# Mutating a helical minibinder against a DUF4411 protein

A phenylalanine is the only aromatic residue in this binding site, a mostly helical surface on a DUF4411 domain-containing protein from Microbacteriaceae. The binder is a 64-residue miniprotein that meets it with two helices. All structures and binding outcomes here are computer predictions, not measurements.

Target sequence: MYSVDTSVLITAWRDHYWPDVFPGFWDRFNDAVDAGVLQAIDPVKGELTKRDDAVAAWAKARPHFFVPLDTDIQAATTDVLSTHPGLITQGGKRSTVDPFVIGLGIARGFPVVTYEKASNSTVKPHIPNVCNDKGHPVMGMEQLARALGWQF

Starting binder: MTKEEQIKKIKKKITGEILLIKLASEYYEDSKDDSEYAERAKKLLVSGSKIRIKELKKDLKKLQ

Folding the sequences together gives this model.
């Protein structure tokens, strides 16, 4: 099972796998969501539904994709923030959900999936930096597709 | 682990809980999700962190 971040949906939908051109990708992705293989922490739902668009409609149709926050996930998220406060310390970043995405992955033993790349900055880490520092599995979309054996 | 290392670790945990309270308050208040679920999730996050901070401060006092 995998913890996916907001970029997995937004970047896949808008930039890489346009649904009218790549219906086969979304068939595979949606099957994995329906099987419980792909999961997103509940704050990701808030990010996906900021606009009343096709991505929001997709998210609202799939309440089973979103994992509710519990005490174990909260504890893992605070551990992430205690070791990597740079995830949220910049002013003006009021809506990042990255600590919760990593927190779900750690609490459940789920690899994290993201389009983010590791940062070269020593001050502002990205999801891959945090996962690598903690020895927690992290991958991109291509690695996920290979791990699940997708052909489309 | 030395006493100084234990103190630093507890202080980092307290900082993480404070940051979680900030993040949870900003996210759920700004999301415009007024559902009963969102309110319960916010309450769980904030009150849970406050309880843990209190316990961590007790642990810190024992070491100082």
């Amino acid at each position: 099972m995998y913890s996916v971040d907001t970029s997995v949906l937004i970047t896949a939908w808008r930039d890489h796998y346009w649904p009218d051109v790549f219906p086969g990708f979304w068939d595979r992705f949606n099957d994995a969501v329906d099987a419980g293989v792909l999961q997103a922490i509940d704050p990701v739902k808030g990010e996906l539904t900021k606009r009343d668009d096709a991505v929001a409609a997709w998210a609202k149709a799939r309440p089973h994709f979103f994992v509710p926050l519990d005490t174990d996930i909260q504890a893992a998220t605070t551990d992430v923030l205690s070791t990597h406060p740079g995830l949220i310390t910049q002013g003006g970043k009021r809506s990042t959900v990255d600590p919760f995405v990593i927190g779900l992955g750690i609490a459940r033993g789920f690899p994290v999936v993201t389009y983010e790349k590791a940062s070269n900055s020593t001050v502002k880490p990205h999801i891959p930096n945090v996962c690598n520092d903690k020895g927690h599995p992290v991958m991109g979309m291509e690695q996920l597709a290979r791990a699940l054996g997708w052909q489309f | 682990m030395t006493k100084e290392e234990q103190i630093k670790k507890i202080k980092k945990k307290i900082t993480g809980e404070i940051l979680l309270i900030k993040l949870a308050s900003e996210y759920y208040e700004d999301s415009k999700d007024d559902s009963e679920y969102a309110e319960r999730a916010k309450k769980l996050l904030v009150s849970g962190s406050k309880i843990r901070i209190k316990e961590l401060k007790k642990d810190l006092k024992k070491l100082q």

That phenylalanine is Phe100. At the outset, the binder's Leu20 and Leu23, on helix 1, and Leu45, on helix 2, all lie against it, while binder Ser49 hydrogen-bonds to the target's Gln74. Every mutation is in the binder, and each design is built on and compared with the current lead, initially the starting sequence.

## L20F and L23E

With L20F and L23E together, predicted affinity is far lower. No reliable bound arrangement emerges. Binder Leu20 had rested on the target's Gln74, Thr78, Leu81 and Phe100, and Leu23 on Ile88, Pro99 and Phe100. Burying a carboxylate among those last, nonpolar residues is plausibly costly, though this pair alone cannot assign blame.

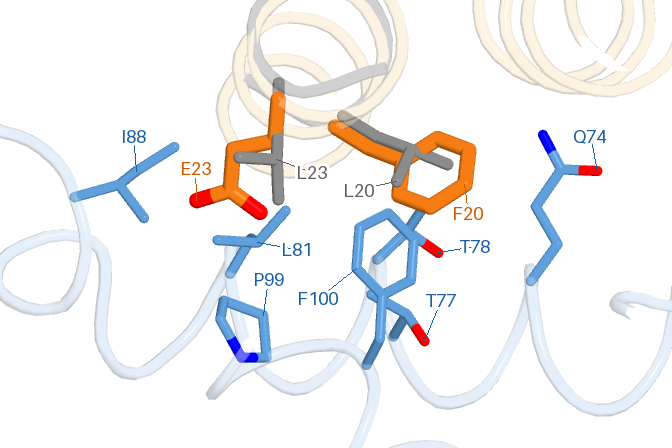
L20F and L23E laid onto the earlier pose near target Leu81, Ile88 and Phe100, with old side chains gray, new ones orange and target residues blue. Dashes in these pictures mark polar contacts in a single prediction; the discussion ignores those that don't recur across predictions.

## R52L

R52L leaves predicted binding essentially unchanged. The arginine, on helix 2, only grazes the target's Gln74, and the leucine finds no lasting partner. Binder Asp30 also loses its salt bridge to target Arg94, at no evident cost. The starting sequence stays the lead.

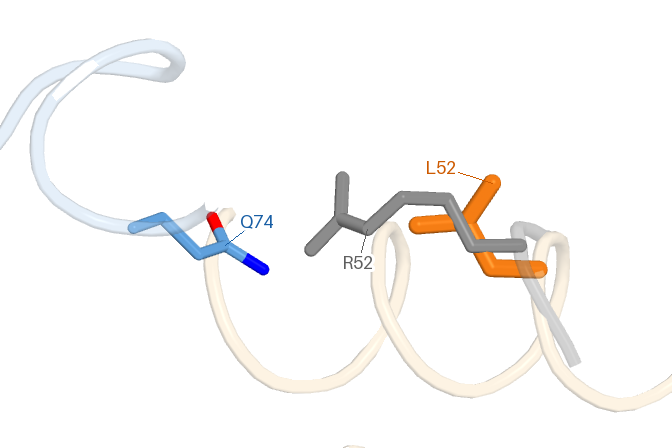
R52L with the target's Gln74.

## E17R and Y27K

The design carrying E17R and Y27K, both on helix 1, is predicted to bind worse. Arg17 leans on the target's Thr78 as the glutamate did. Tyr27 had covered target Pro43 and Val97 and hydrogen-bonded to the Pro43 backbone; the lysine keeps Val97 and forms a salt bridge with Glu47, but comes close to the like-charged Lys50. That may be a poor trade for the ring, although Arg17 could also contribute.

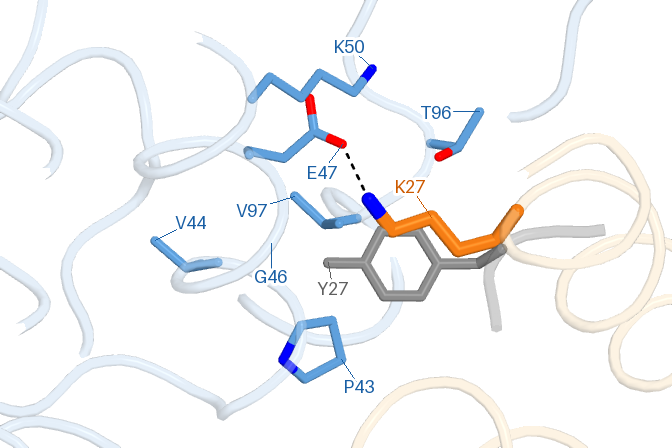
Y27K among target Pro43, Glu47, Lys50 and Val97.

## D30E

Predicted affinity holds about level with D30E, on helix 1. The aspartate's salt bridge to target Arg94 gives way to a glancing contact between the longer glutamate and Lys93. As with R52L, the ion pair seems dispensable, perhaps because water competes well for such charges.

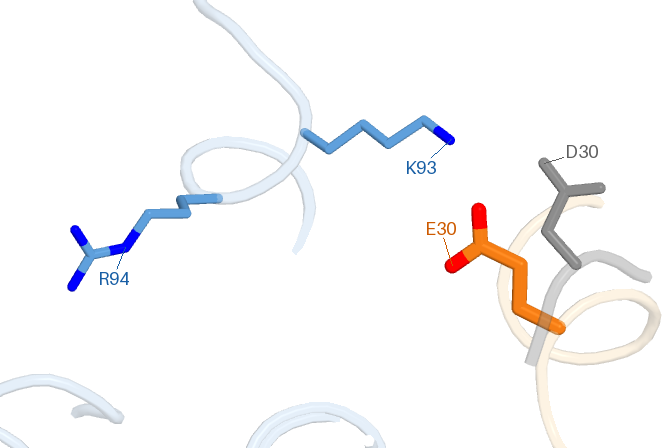
D30E beside target Lys93 and Arg94.

## L23H

L23H makes little difference to predicted binding. Histidine keeps the leucine's contact with target Ile88 but gives up Pro99 and Phe100, and binder Leu19 loses Leu81 and Ile88. Binder Tyr27 now reaches Phe100 instead of Pro43, which may compensate. The lead keeps its leucine.

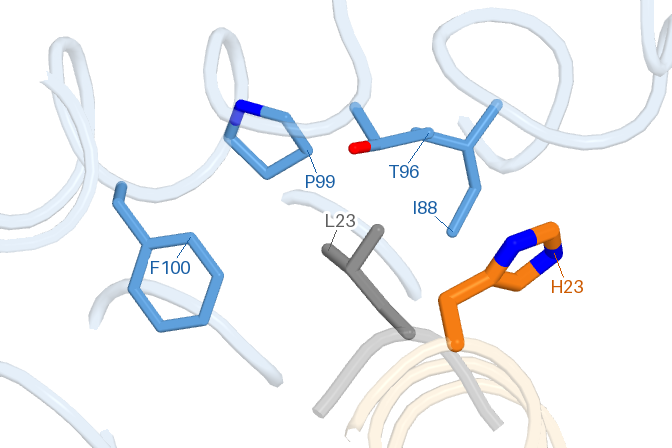
L23H with target Ile88, Thr96, Pro99 and Phe100.

## Y37W

With Y37W, on helix 2, the design is predicted to bind about as well as the current lead. Tyrosine touches the target's Asp42 and Pro68, whereas tryptophan touches only Asp42. The larger ring apparently finds no extra surface to cover, and it is not adopted.

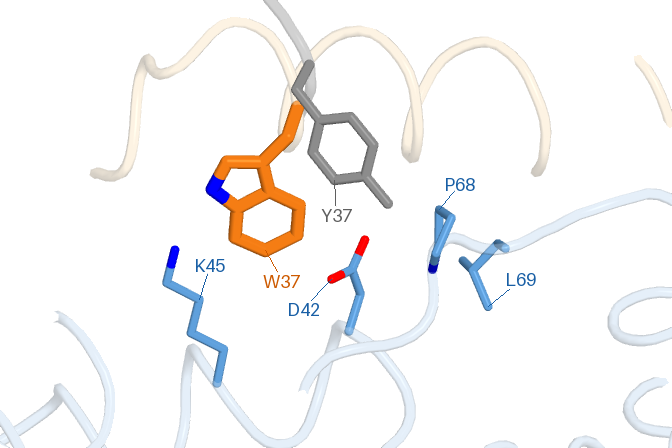
Y37W near target Asp42, Lys45, Pro68 and Leu69.

## L20F

On its own, L20F gives a much higher predicted affinity and becomes the current lead. The phenylalanine retains target Gln74 and Phe100, exchanging Thr78 and Leu81 for Thr77. Nearby, binder Tyr27 gains the target's Asp42 and Leu69, and binder Leu45 gains Asp70. A broad, rigid ring probably fills the space beside Phe100 better and helps seat both helices. This also points to L23E as the liability in the first design.

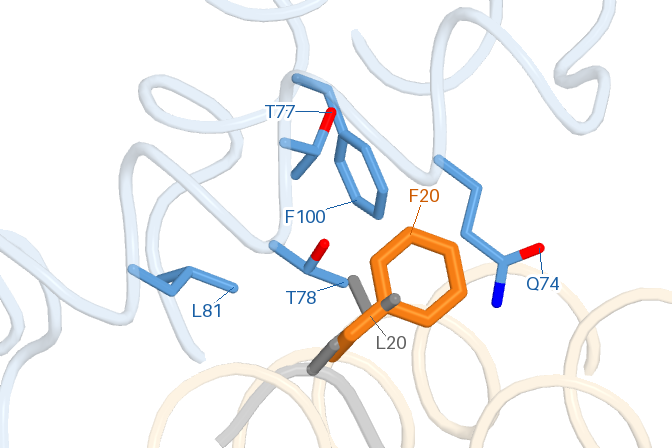
L20F amid target Gln74, Thr77, Thr78, Leu81 and Phe100.

## G16A and F20L

Predicted binding is sharply reduced when G16A is combined with F20L. On helix 1, Ala16 settles against the target's Thr78, Leu81 and Ser82, which glycine only skimmed. Leu20 reaches the same Gln74, Thr77 and Phe100 as the phenylalanine, so the identity of its partners does not explain the drop. Since F20L undoes the previous gain, loss of the ring is the likelier cause.

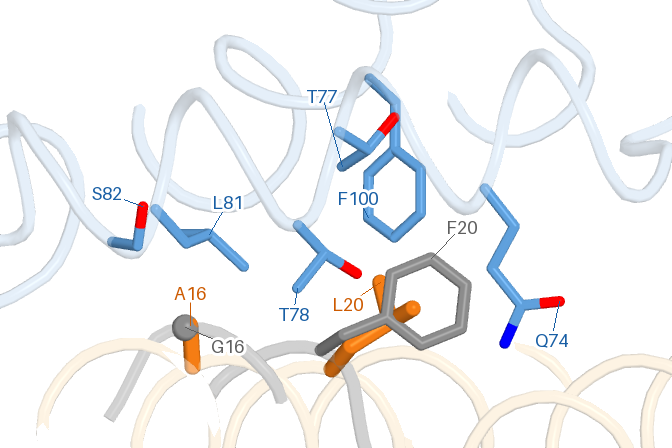
G16A and F20L with target Gln74, Thr77, Thr78, Leu81, Ser82 and Phe100.

## G16Y and E17S

Pairing G16Y with E17S makes predicted affinity much lower. The complex no longer has a convincing modelled structure. Gly16 faces the target's Thr78, Leu81 and Ser82 at close range, so there may be no room for a tyrosine. Shortening binder Glu17, which rested on Thr78, could matter too.

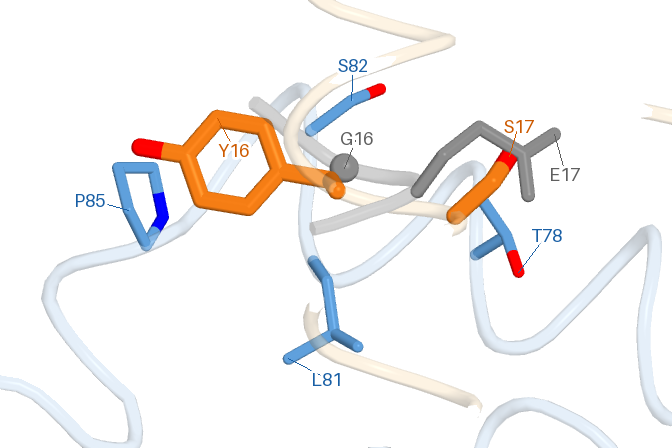
G16Y and E17S by target Thr78, Leu81, Ser82 and Pro85.

## E17Q and R52W

E17Q with R52W is predicted to bind far worse. Gln17 preserves the contact with target Thr78, while Trp52 makes no stable contact where arginine brushed Gln74. Binder Tyr27 slips off the target's Leu69. These modest changes do not account for so large a loss, and neither mutation can be singled out.

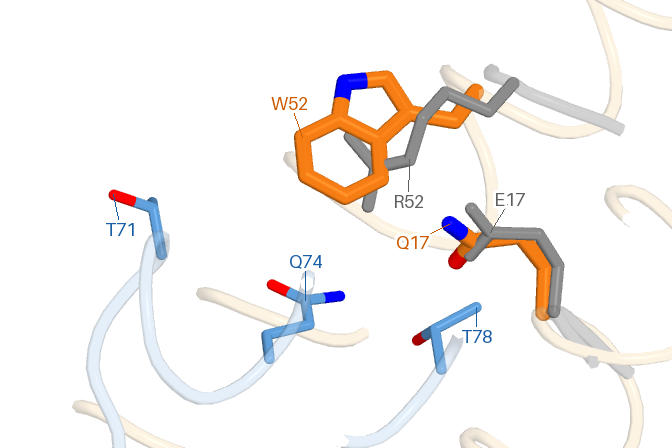
E17Q and R52W with target Thr71, Gln74 and Thr78.

## L23Y and Y27E

For L23Y plus Y27E, predicted binding is greatly reduced. The binder shifts on the target. Tyr23 keeps target Ile88 and Phe100 and adds Thr96, but lacks the leucine's contacts with Leu81, Ser95 and Pro99. Glu27 touches Pro43 and Val97, loses the tyrosine's hydrogen bond to Asp42 and approaches the target's Glu47, while binder Asp34 ends up near Asp42. Repulsion between acids and crowding at position 23 are both plausible causes.

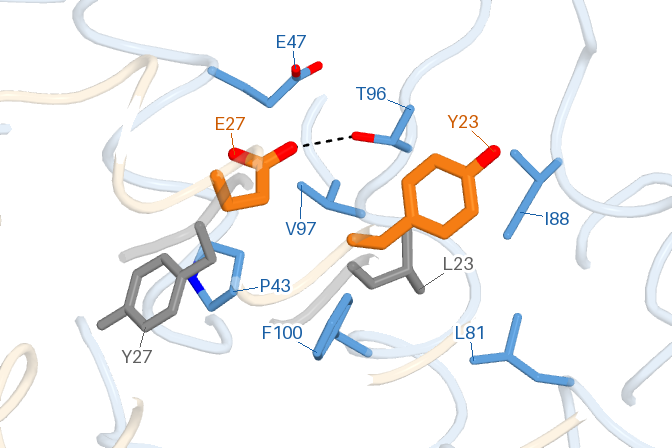
L23Y and Y27E among target Pro43, Glu47, Ile88, Val97 and Phe100.

## L45T

The single mutation L45T lowers predicted affinity a great deal. In the current lead, Leu45 spreads from helix 2 across the target's Leu69, Asp70, Thr71 and Gln74. Threonine keeps only the backbone hydrogen bond to Gln74, and binder Tyr27 loses Leu69 as well. A short, polar, β-branched side chain seems unable to replace the leucine's reach.

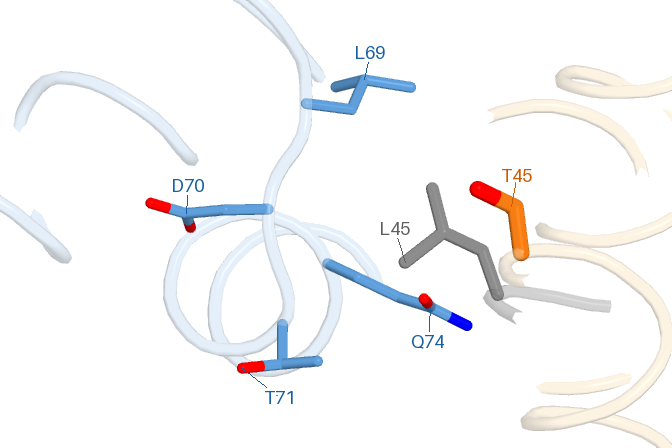
L45T with target Leu69, Asp70, Thr71 and Gln74.

## E17N and G48N

Predicted binding is improved by E17N and G48N together, and both pass into the current lead. Asn17 stays on the target's Thr78 without the glutamate's charge. On helix 2, Asn48 rests against target Gln74, where glycine had no consistent contact. Binder Lys12 also gains a backbone hydrogen bond with Ser82. Small neutral amides may suit these polar neighbours, but the credit belongs to the pair.

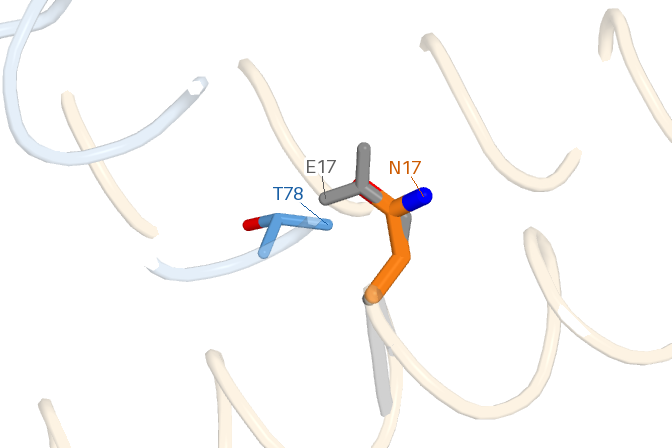
E17N next to the target's Thr78.

## G16A

Taken alone, G16A leaves predicted affinity about where it was. The methyl group again meets target Thr78, Leu81 and Ser82, but the binder's Lys12, Asn17 and Leu19 lose their respective contacts with Ser82, Thr78 and Leu81. Gains and losses appear to cancel, so glycine stays. This tolerance supports F20L as the main problem in the earlier pairing.

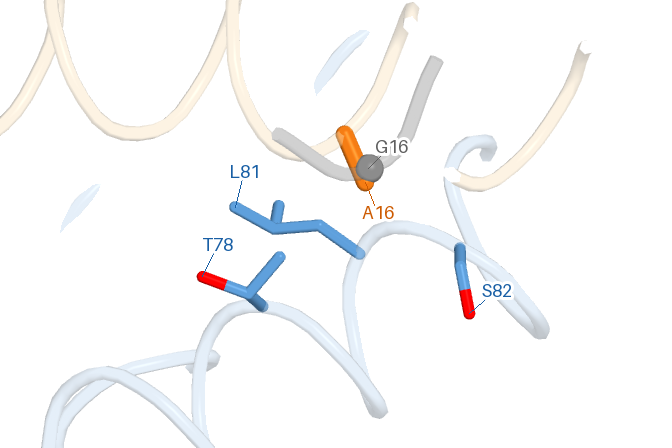
G16A against target Thr78, Leu81 and Ser82.

## K12R

K12R, on helix 1, has no appreciable effect on predicted binding. Both residues make the same backbone hydrogen bond with the target's Ser82, so exchanging one long, basic side chain for another probably changes little. Lysine is retained.

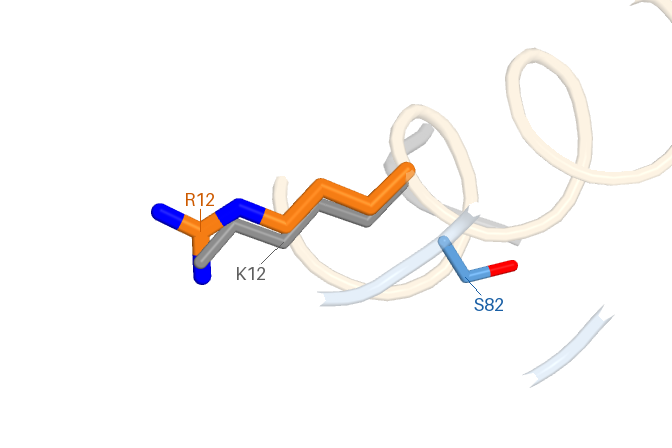
K12R with the target's Ser82.

## Y27Q and L45H

The combination of Y27Q and L45H is predicted to bind worse. Gln27 gives up target Asp42 and Leu69, keeps Pro43, adds Val97 and Phe100, and hydrogen-bonds to the Ser95 backbone. His45 keeps most of the leucine's partners and adds a hydrogen bond to Gln74, but both it and binder Leu44 lose Thr71. The new polar bonds apparently fail to repay the lost packing, though the cost cannot be divided between the mutations.

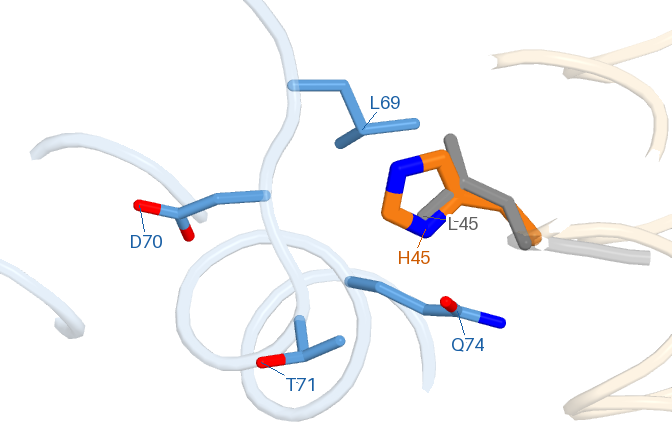
L45H with target Leu69, Asp70, Thr71 and Gln74.

## L19P and F20L

Predicted affinity is far lower with L19P and F20L. No dependable binding mode is found. Binder Leu19 had covered the target's nonpolar Leu81, Pro85 and Ile88, and proline, lacking a backbone amide hydrogen, probably distorts helix 1. Removing the Phe20 ring from target Gln74, Thr77 and Phe100 likely compounds the damage.

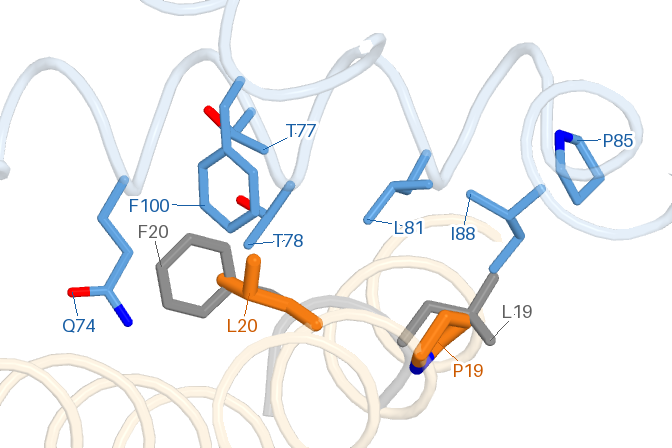
L19P and F20L near target Gln74, Leu81, Pro85, Ile88 and Phe100.

## N17F and L45V

With N17F and L45V, the design is predicted to bind much worse. Phe17 touches target Thr78, as asparagine did. Val45 holds Gln74 and its backbone hydrogen bond but falls short of Leu69, Asp70 and Thr71. Binder Tyr27 again loses Leu69, and Lys12 loses its bond to Ser82. The resemblance to L45T suggests that length matters at position 45 even without a hydroxyl, although N17F may share the blame.

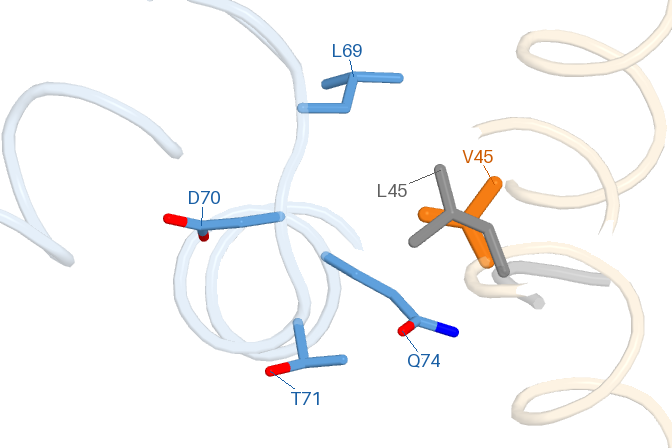
L45V with target Leu69, Asp70, Thr71 and Gln74.

## What this target wants

The best design carries L20F, E17N and G48N, and is predicted to bind far better than the start, with a confidently modelled interface.

Final binder: MTKEEQIKKIKKKITGNILFIKLASEYYEDSKDDSEYAERAKKLLVSNSKIRIKELKKDLKKLQ

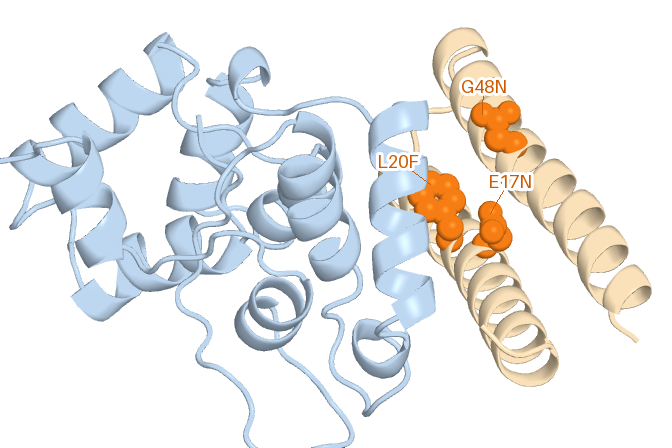
The final complex, with the target pale blue, the binder pale orange and side chains that differ from the start as orange spheres.

The predictions most clearly favor phenylalanine at binder position 20, against the target's Gln74, Thr77 and Phe100, and leucine at 45, long enough to cover Leu69 through Thr71. Binder Leu19 and Leu23 cover the nonpolar patch around target Leu81 and Ile88, although histidine was tolerated at 23 in the starting design. Binder Tyr27 lies over target Asp42, Pro43 and Leu69; every design replacing it has lower predicted affinity, but always alongside another mutation.

Around this core, the predictions favor asparagines at binder positions 17 and 48 as a pair, and glycine or alanine at 16. Binder Ser49 and the backbone of Leu45 hydrogen-bond to target Gln74. The single substitutions tried at 12, 30, 37 and 52 offer no gain.

The predictions argue against an acid at 23, a short β-branched residue at 45 and a return to leucine at 20. On evidence from paired mutations only, they also discourage bulk at 16, proline at 19 and charge at 27. Overall, they favor well-fitted nonpolar side chains over additional salt bridges.